Biochemist: This site on chorismate mutase mixes charged side chains, exposed backbone and nonpolar patches, much of it on loops. How does a nanobody compensate polar groups for the water it displaces? Here are the sequences, each numbered sequentially, without an antibody scheme.

Target: MKVLAVRGATTVNQNSIEEILNETKVLIENIIKENDILEADIISMVFTMTSDLDAVYPSVAVRDLLNICDTPLLNFEEKYIQGSLRKCIRVMVNINSEKSKSEIKHIYLNNAKSLRPDIVE

Starting nanobody: QLQLVESGGGLVQAGGSLRLSCTASGSSDALGWFRQGPGKEREFVASILLSNGRTYYADSVKGRFTISRDNAKNTLYLQMNSLKSEDTAVYYCAAMNLIGGEWHPYHWGKGTRVTVSS

Co-folded model of the target and the binder:
Amino acid sequence: MKVLAVRGATTVNQNSIEEILNETKVLIENIIKENDILEADIISMVFTMTSDLDAVYPSVAVRDLLNICDTPLLNFEEKYIQGSLRKCIRVMVNINSEKSKSEIKHIYLNNAKSLRPDIVE
Amino acid sequence: QLQLVESGGGLVQAGGSLRLSCTASGSSDALGWFRQGPGKEREFVASILLSNGRTYYADSVKGRFTISRDNAKNTLYLQMNSLKSEDTAVYYCAAMNLIGGEWHPYHWGKGTRVTVSS
Repeated sequence: MKVLAVRGATTVNQNSIEEILNETKVLIENIIKENDILEADIISMVFTMTSDLDAVYPSVAVRDLLNICDTPLLNFEEKYIQGSLRKCIRVMVNINSEKSKSEIKHIYLNNAKSLRPDIVE
Repeated sequence: QLQLVESGGGLVQAGGSLRLSCTASGSSDALGWFRQGPGKEREFVASILLSNGRTYYADSVKGRFTISRDNAKNTLYLQMNSLKSEDTAVYYCAAMNLIGGEWHPYHWGKGTRVTVSS
């Protein structure tokens, strides 16, 4: 058993509560499913959002839509870098796991697939 | 020293086609095209991984634009078909590296202007 991190990212089309929460829910569900994560093994989640998203914290989806209530959550705004992906939500999920680092599947959805063309299908 | 030089920009009517070229001297892990429209931030258009030729496209250009590379000439191309007025921008060739777990541009050409008239 060791501590591993899973990265994920997605985008929304509009800065709205509904889109931010729904796309965050989908992202976290995919992270959990693709890595066989048990809720009890989730240590923490750190979200970032680009400055063009301010309607709601993505972490609200974790408690309100996924009913994950015991995991520490934090939200940050990303510094803008020229050429960076807009309307983007990123997450780092820290887990306890028996997997190797190379077995972890990082999840990139919607337009965030452009961030990791080497691993998306 | 890495150098990127774009060419092929110009004025074109909506519905038309244009092919951009970028000559790259030096090495990188991936190359891409970005664009910056009037009053807008620079945005991703397309990329190609140099190890295996895998390509990726922004949704706004899928099916209309094709990125390709001529390994013998170290030249990156962007074939732009079915051009729209919203494609008007300065197009930049960029070298990209895997930095902080994500592919990012780290070196830019000077850009070539594409103007799409209606």

Structural biologist: We can compare substitutions, each made on the best design so far, the incumbent. All structures and outcomes here are computed predictions, not measurements.

Biochemist: Does the first trial, R54K, impair binding?

Structural biologist: No, it improves predicted binding and becomes the incumbent. The starting nanobody cannot be placed reliably on the target, whereas K54, in CDR2, lies against target P117 and hydrogen-bonds to the backbone of P117 and V120. Both side chains are positive, so lysine's compact tip may simply fit those carbonyls better.

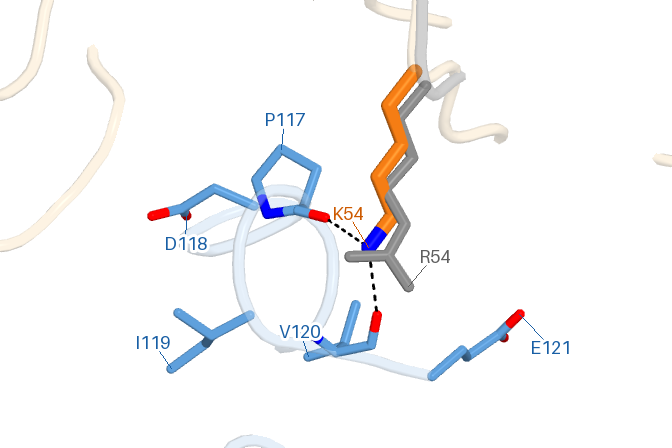
R54K beside target P117 to E121, with the old side chain gray, the new one orange and target residues blue. Throughout, dashed lines are the polar contacts of just the one model drawn; the text goes by what most predictions agree on, which may be fewer bonds.

Biochemist: If the incumbent acquires E102Y, which way does binding move?

Structural biologist: Sharply downward, in the prediction. E102, in the binder's CDR3, forms salt bridges with target R7 and R90 and rests against R90 and L115. Tyrosine brings bulk without the complementary charge, and the variant has no dependable pose.

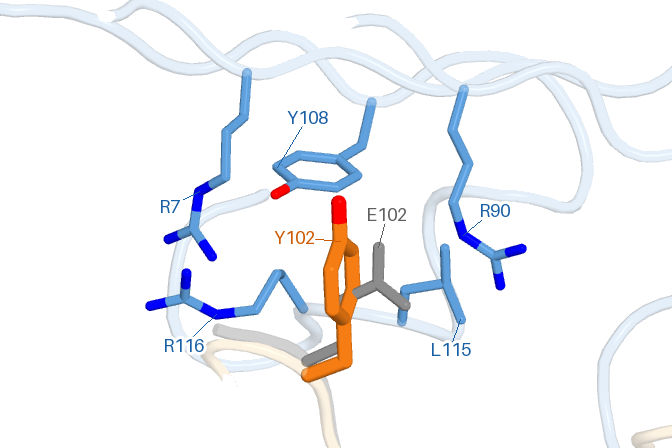
E102Y with target R7, R90, Y108, L115 and R116.

Biochemist: Is S47G expected to increase affinity?

Structural biologist: No, a large decrease is expected. Binder S47, at the start of CDR2, only grazes target P117, yet with glycine the pose becomes uncertain. That faint contact does not explain the loss.

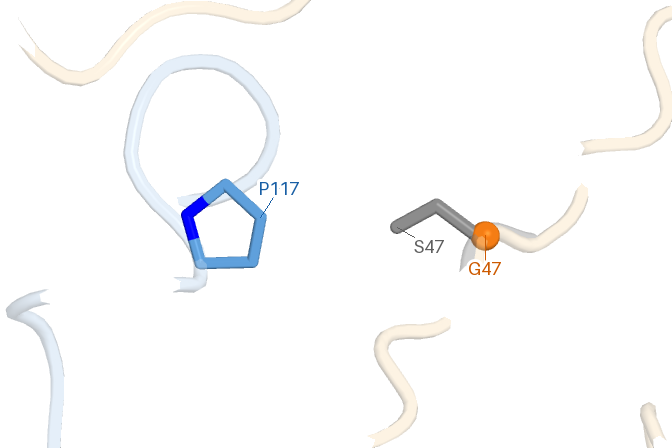
S47G laid onto the earlier design's pose, beside target P117.

Biochemist: How should E102F rank against the incumbent?

Structural biologist: Far below it in predicted binding, with no reliable placement. Phenylalanine could in principle cover target L115, but it cannot replace the salt bridges to R7 and R90.

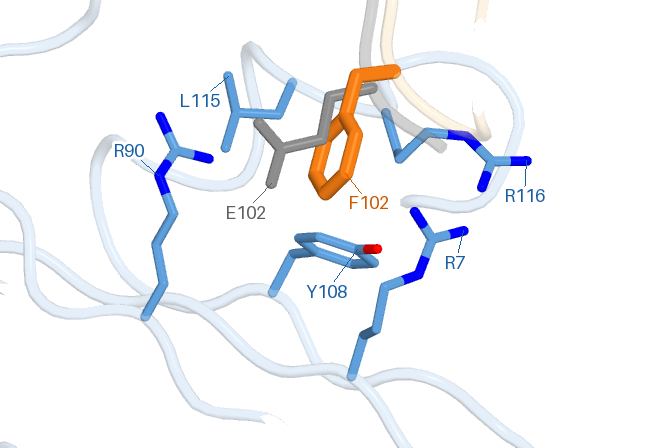
E102F among target R7, R90, Y108, L115 and R116.

Biochemist: Does P105F weaken binding?

Structural biologist: Yes, predicted binding is greatly impaired and the pose is unresolved. P105 in CDR3 merely brushes target Q82, so contacts say little. Proline restricts the backbone, and I suspect it helps shape the binder's loop.

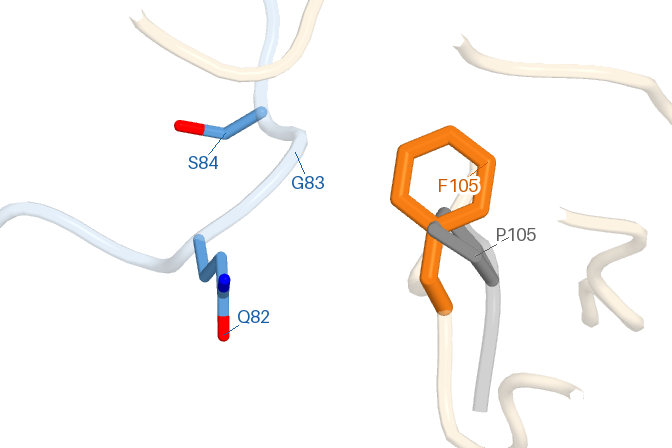
P105F near target Q82, G83 and S84.

Biochemist: Suppose the incumbent takes K54G. Where does binding go?

Structural biologist: Downward, as modelled, without a trustworthy pose. Glycine has no side chain to reach the backbone of target P117 and V120, which supports the idea that lysine's hydrogen bonds matter.

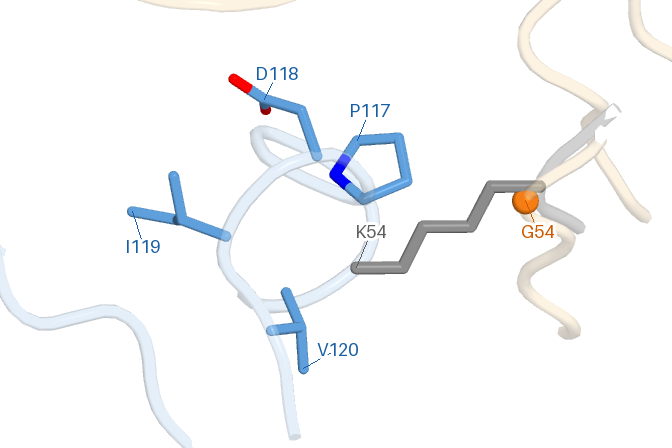
K54G alongside target P117, D118, I119 and V120.

Biochemist: Should we expect higher affinity from L49H?

Structural biologist: No, a decrease is expected. L49 in CDR2 leans against target D118, and the histidine variant has no clear docking position. A polar partner for aspartate sounds attractive, but leucine's shape and nonpolar surface may matter more.

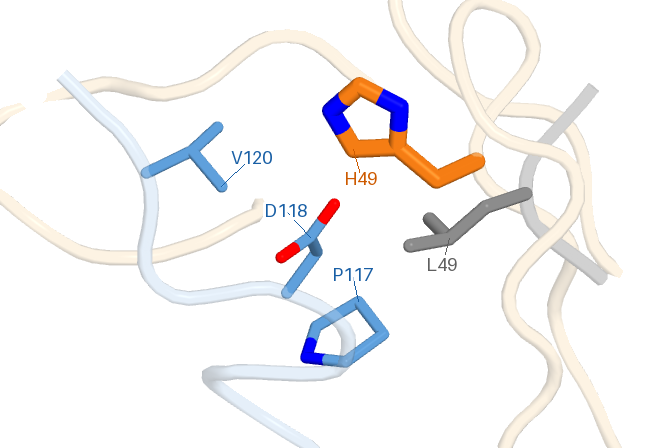
L49H with target P117, D118 and V120.

Biochemist: Where does P105N rank?

Structural biologist: Far below the incumbent in computed binding, and its placement is uncertain. The light touch on target Q82 again explains little. With both an aromatic and a small polar replacement faring badly, proline's backbone constraint is a plausible reason.

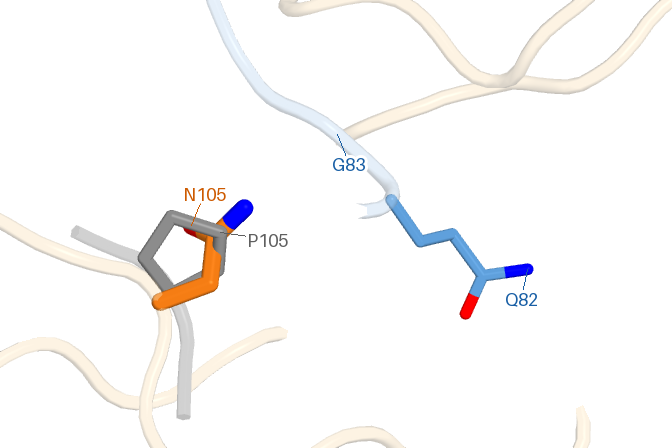
P105N beside target Q82 and G83.

Biochemist: Is binding impaired by L49N?

Structural biologist: Yes, severely in the prediction, with no settled pose. Asparagine is near leucine in size but polar. Together with histidine, it suggests that the binder's packing against target D118 benefits from a nonpolar side chain.

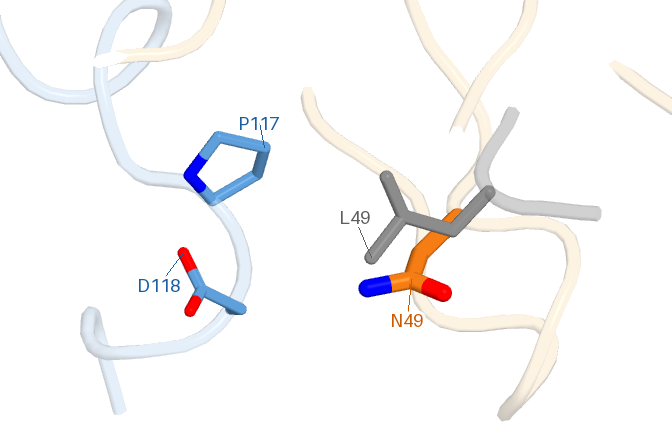
L49N next to target P117 and D118.

Biochemist: With E102K, which direction would binding take?

Structural biologist: Steeply downward, by prediction, and no convincing pose emerges. The binder's acid becomes a positive group, which target R7 and R90 would presumably repel.

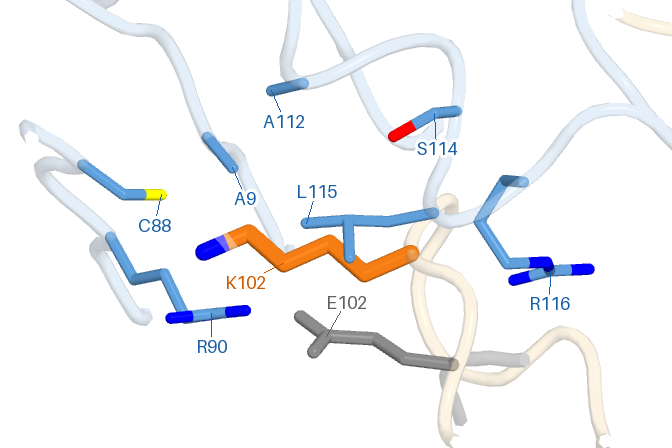
E102K laid onto the earlier design's pose, with target residues including R90, L115 and R116.

Biochemist: Is E102Q expected to raise affinity?

Structural biologist: No, a large drop is expected, and the pose is again unreliable. Glutamine keeps roughly glutamate's shape and can hydrogen-bond, but it is neutral. That points to charge as what target R7 and R90 require.

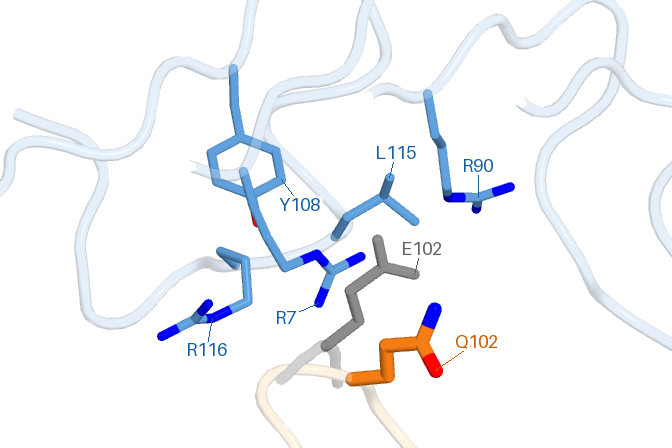
E102Q with target R7, R90, Y108, L115 and R116.

Biochemist: How does W103V compare with the incumbent?

Structural biologist: It ranks lower in predicted binding. W103 in CDR3 makes a backbone-to-backbone hydrogen bond with target L115, lies across R116 and P117, and hydrogen-bonds to D118. The valine variant cannot be placed with confidence, perhaps because its short, branched side chain cannot cover that stretch.

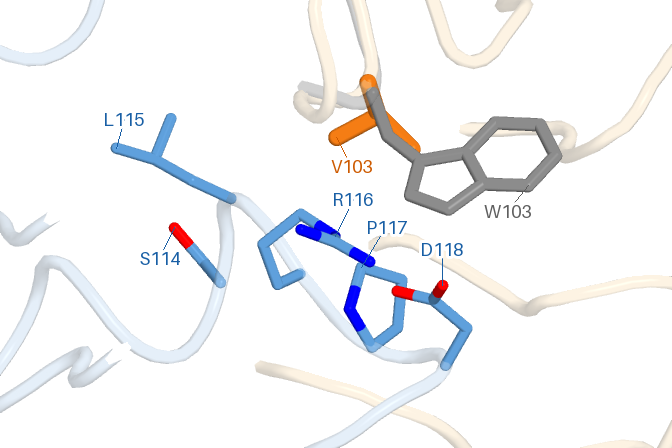
W103V against target S114 to D118.

Biochemist: Does G101Q harm binding?

Structural biologist: No, predicted binding improves, making R54K+G101Q the incumbent. G101 in CDR3 offers just a hydrogen bond from its backbone to target R116. Q101 also bonds to R116, contacts R7 and H106, and uses its backbone to bond to Y108. Elsewhere, binder R42 gains contact with target G83, and binder L98 with R116. Glutamine seems to fill unused polar space, though a shift in seating may contribute.

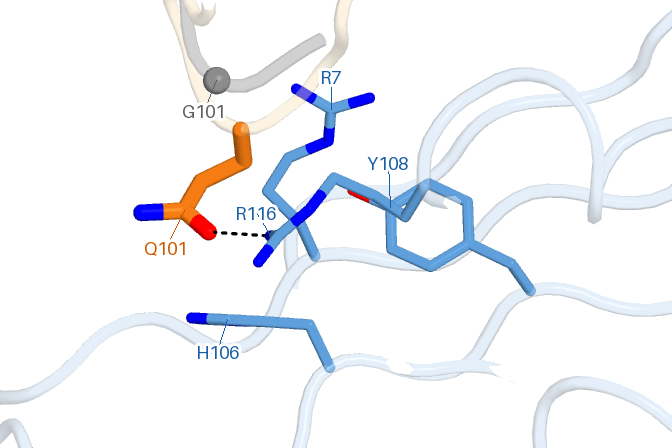
G101Q among target R7, H106, Y108 and R116.

Biochemist: If this incumbent acquires Y56R, how does binding move?

Structural biologist: Far downward, as computed. Binder Y56, just past CDR2, spreads over target K113, S114, P117 and V120, while arginine leaves the pose in doubt. It probably sacrifices the ring's packing and brings positive charge near K113.

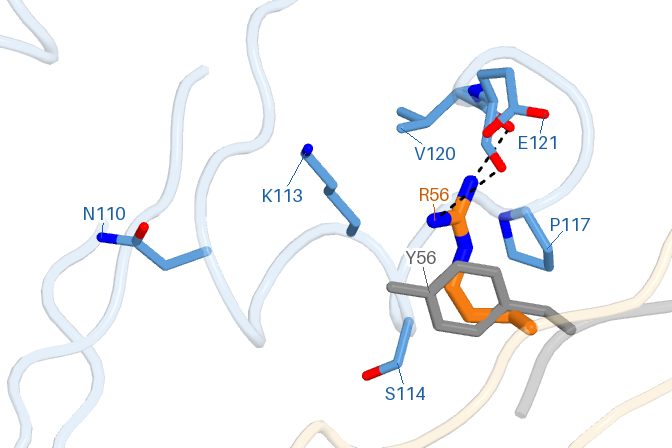
Y56R with target residues including K113, S114, P117 and V120.

Biochemist: With Q101 present, is E102Q expected to increase affinity?

Structural biologist: No, the expected decrease is again large, with no credible pose. The added contacts next door apparently cannot compensate for losing the salt bridges to target R7 and R90.

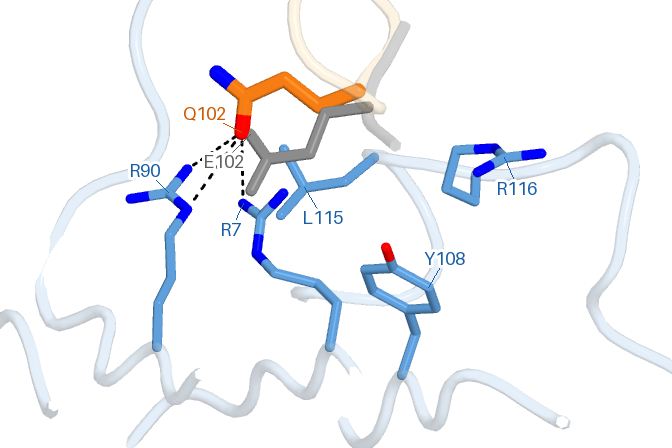
E102Q beside target R7, R90, Y108, L115 and R116.

Biochemist: How should W103Y be ranked?

Structural biologist: Far above the incumbent in predicted binding, so R54K+G101Q+W103Y takes over. Tyrosine keeps the backbone bond to target L115 and the contacts with R116 and P117, while packing against D118 replaces the hydrogen bond to it. Given valine's result, an aromatic ring seems useful, and the smaller ring may fit better. The contacts alone do not explain so large a gain.

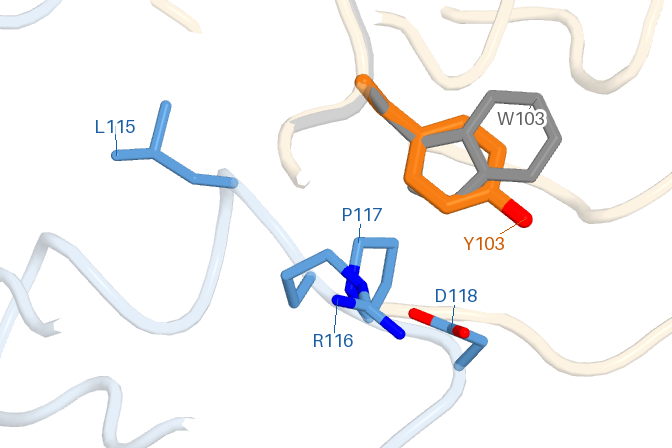
W103Y against target L115, R116, P117 and D118.

Biochemist: Does S47H impair binding?

Structural biologist: Yes, heavily, according to the prediction. Histidine makes fuller contact with target P117 than serine does, but binder Y56 loses target V120, Q101 loses its packing with H106, and Y103 loses D118. The extra bulk may push the surfaces out of register. Since glycine also fares badly, serine may offer a useful intermediate size.

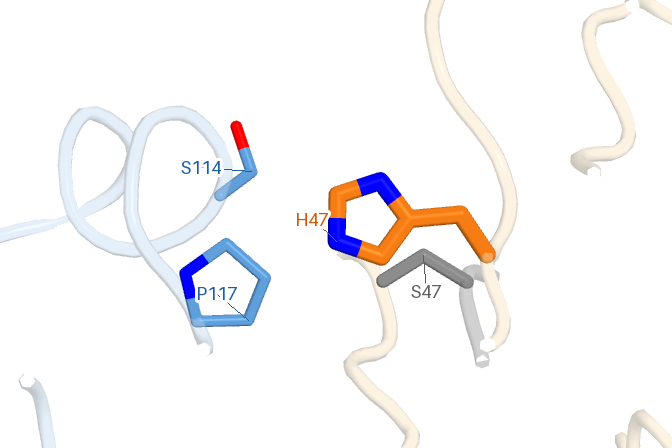
S47H near target S114 and P117.

Biochemist: Which design comes out best overall?

Structural biologist: R54K+G101Q+W103Y, which has a confidently modelled interface and far better predicted binding than the start.

Its sequence: QLQLVESGGGLVQAGGSLRLSCTASGSSDALGWFRQGPGKEREFVASILLSNGKTYYADSVKGRFTISRDNAKNTLYLQMNSLKSEDTAVYYCAAMNLIGQEYHPYHWGKGTRVTVSS

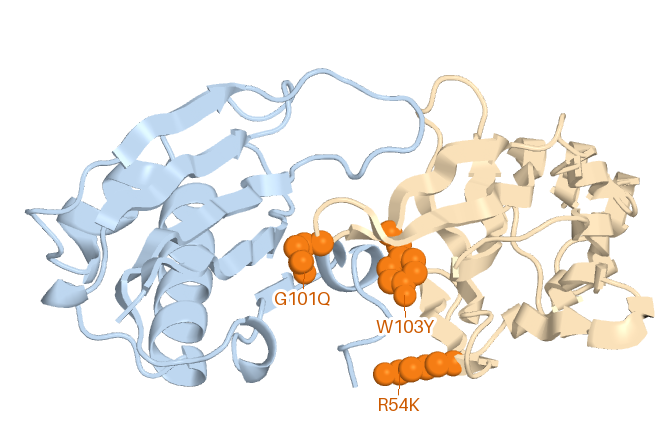
The whole final complex, with the target pale blue, the binder pale orange and side chains that differ from the start as orange spheres.

Biochemist: What does this target want from a binder?

Structural biologist: The predictions favor a negative charge at binder position 102, where glutamate pairs with target R7 and R90. Beside it they favor glutamine at 101, reaching H106 and R116, and tyrosine at 103, lying along L115 to D118. Around the target's P117 loop, they prefer lysine at binder position 54 for backbone hydrogen bonds, with leucine at 49 and tyrosine at 56 for packing. Binder E41 also forms a salt bridge with target R86, though no trial tests its worth.

They disfavor neutralizing or reversing the charge at 102, making 49 polar, or trading the rings at 56 and 103 for arginine and valine, respectively. They also favor keeping binder S47 and P105, which hardly meet the target yet tolerate none of the replacements tried.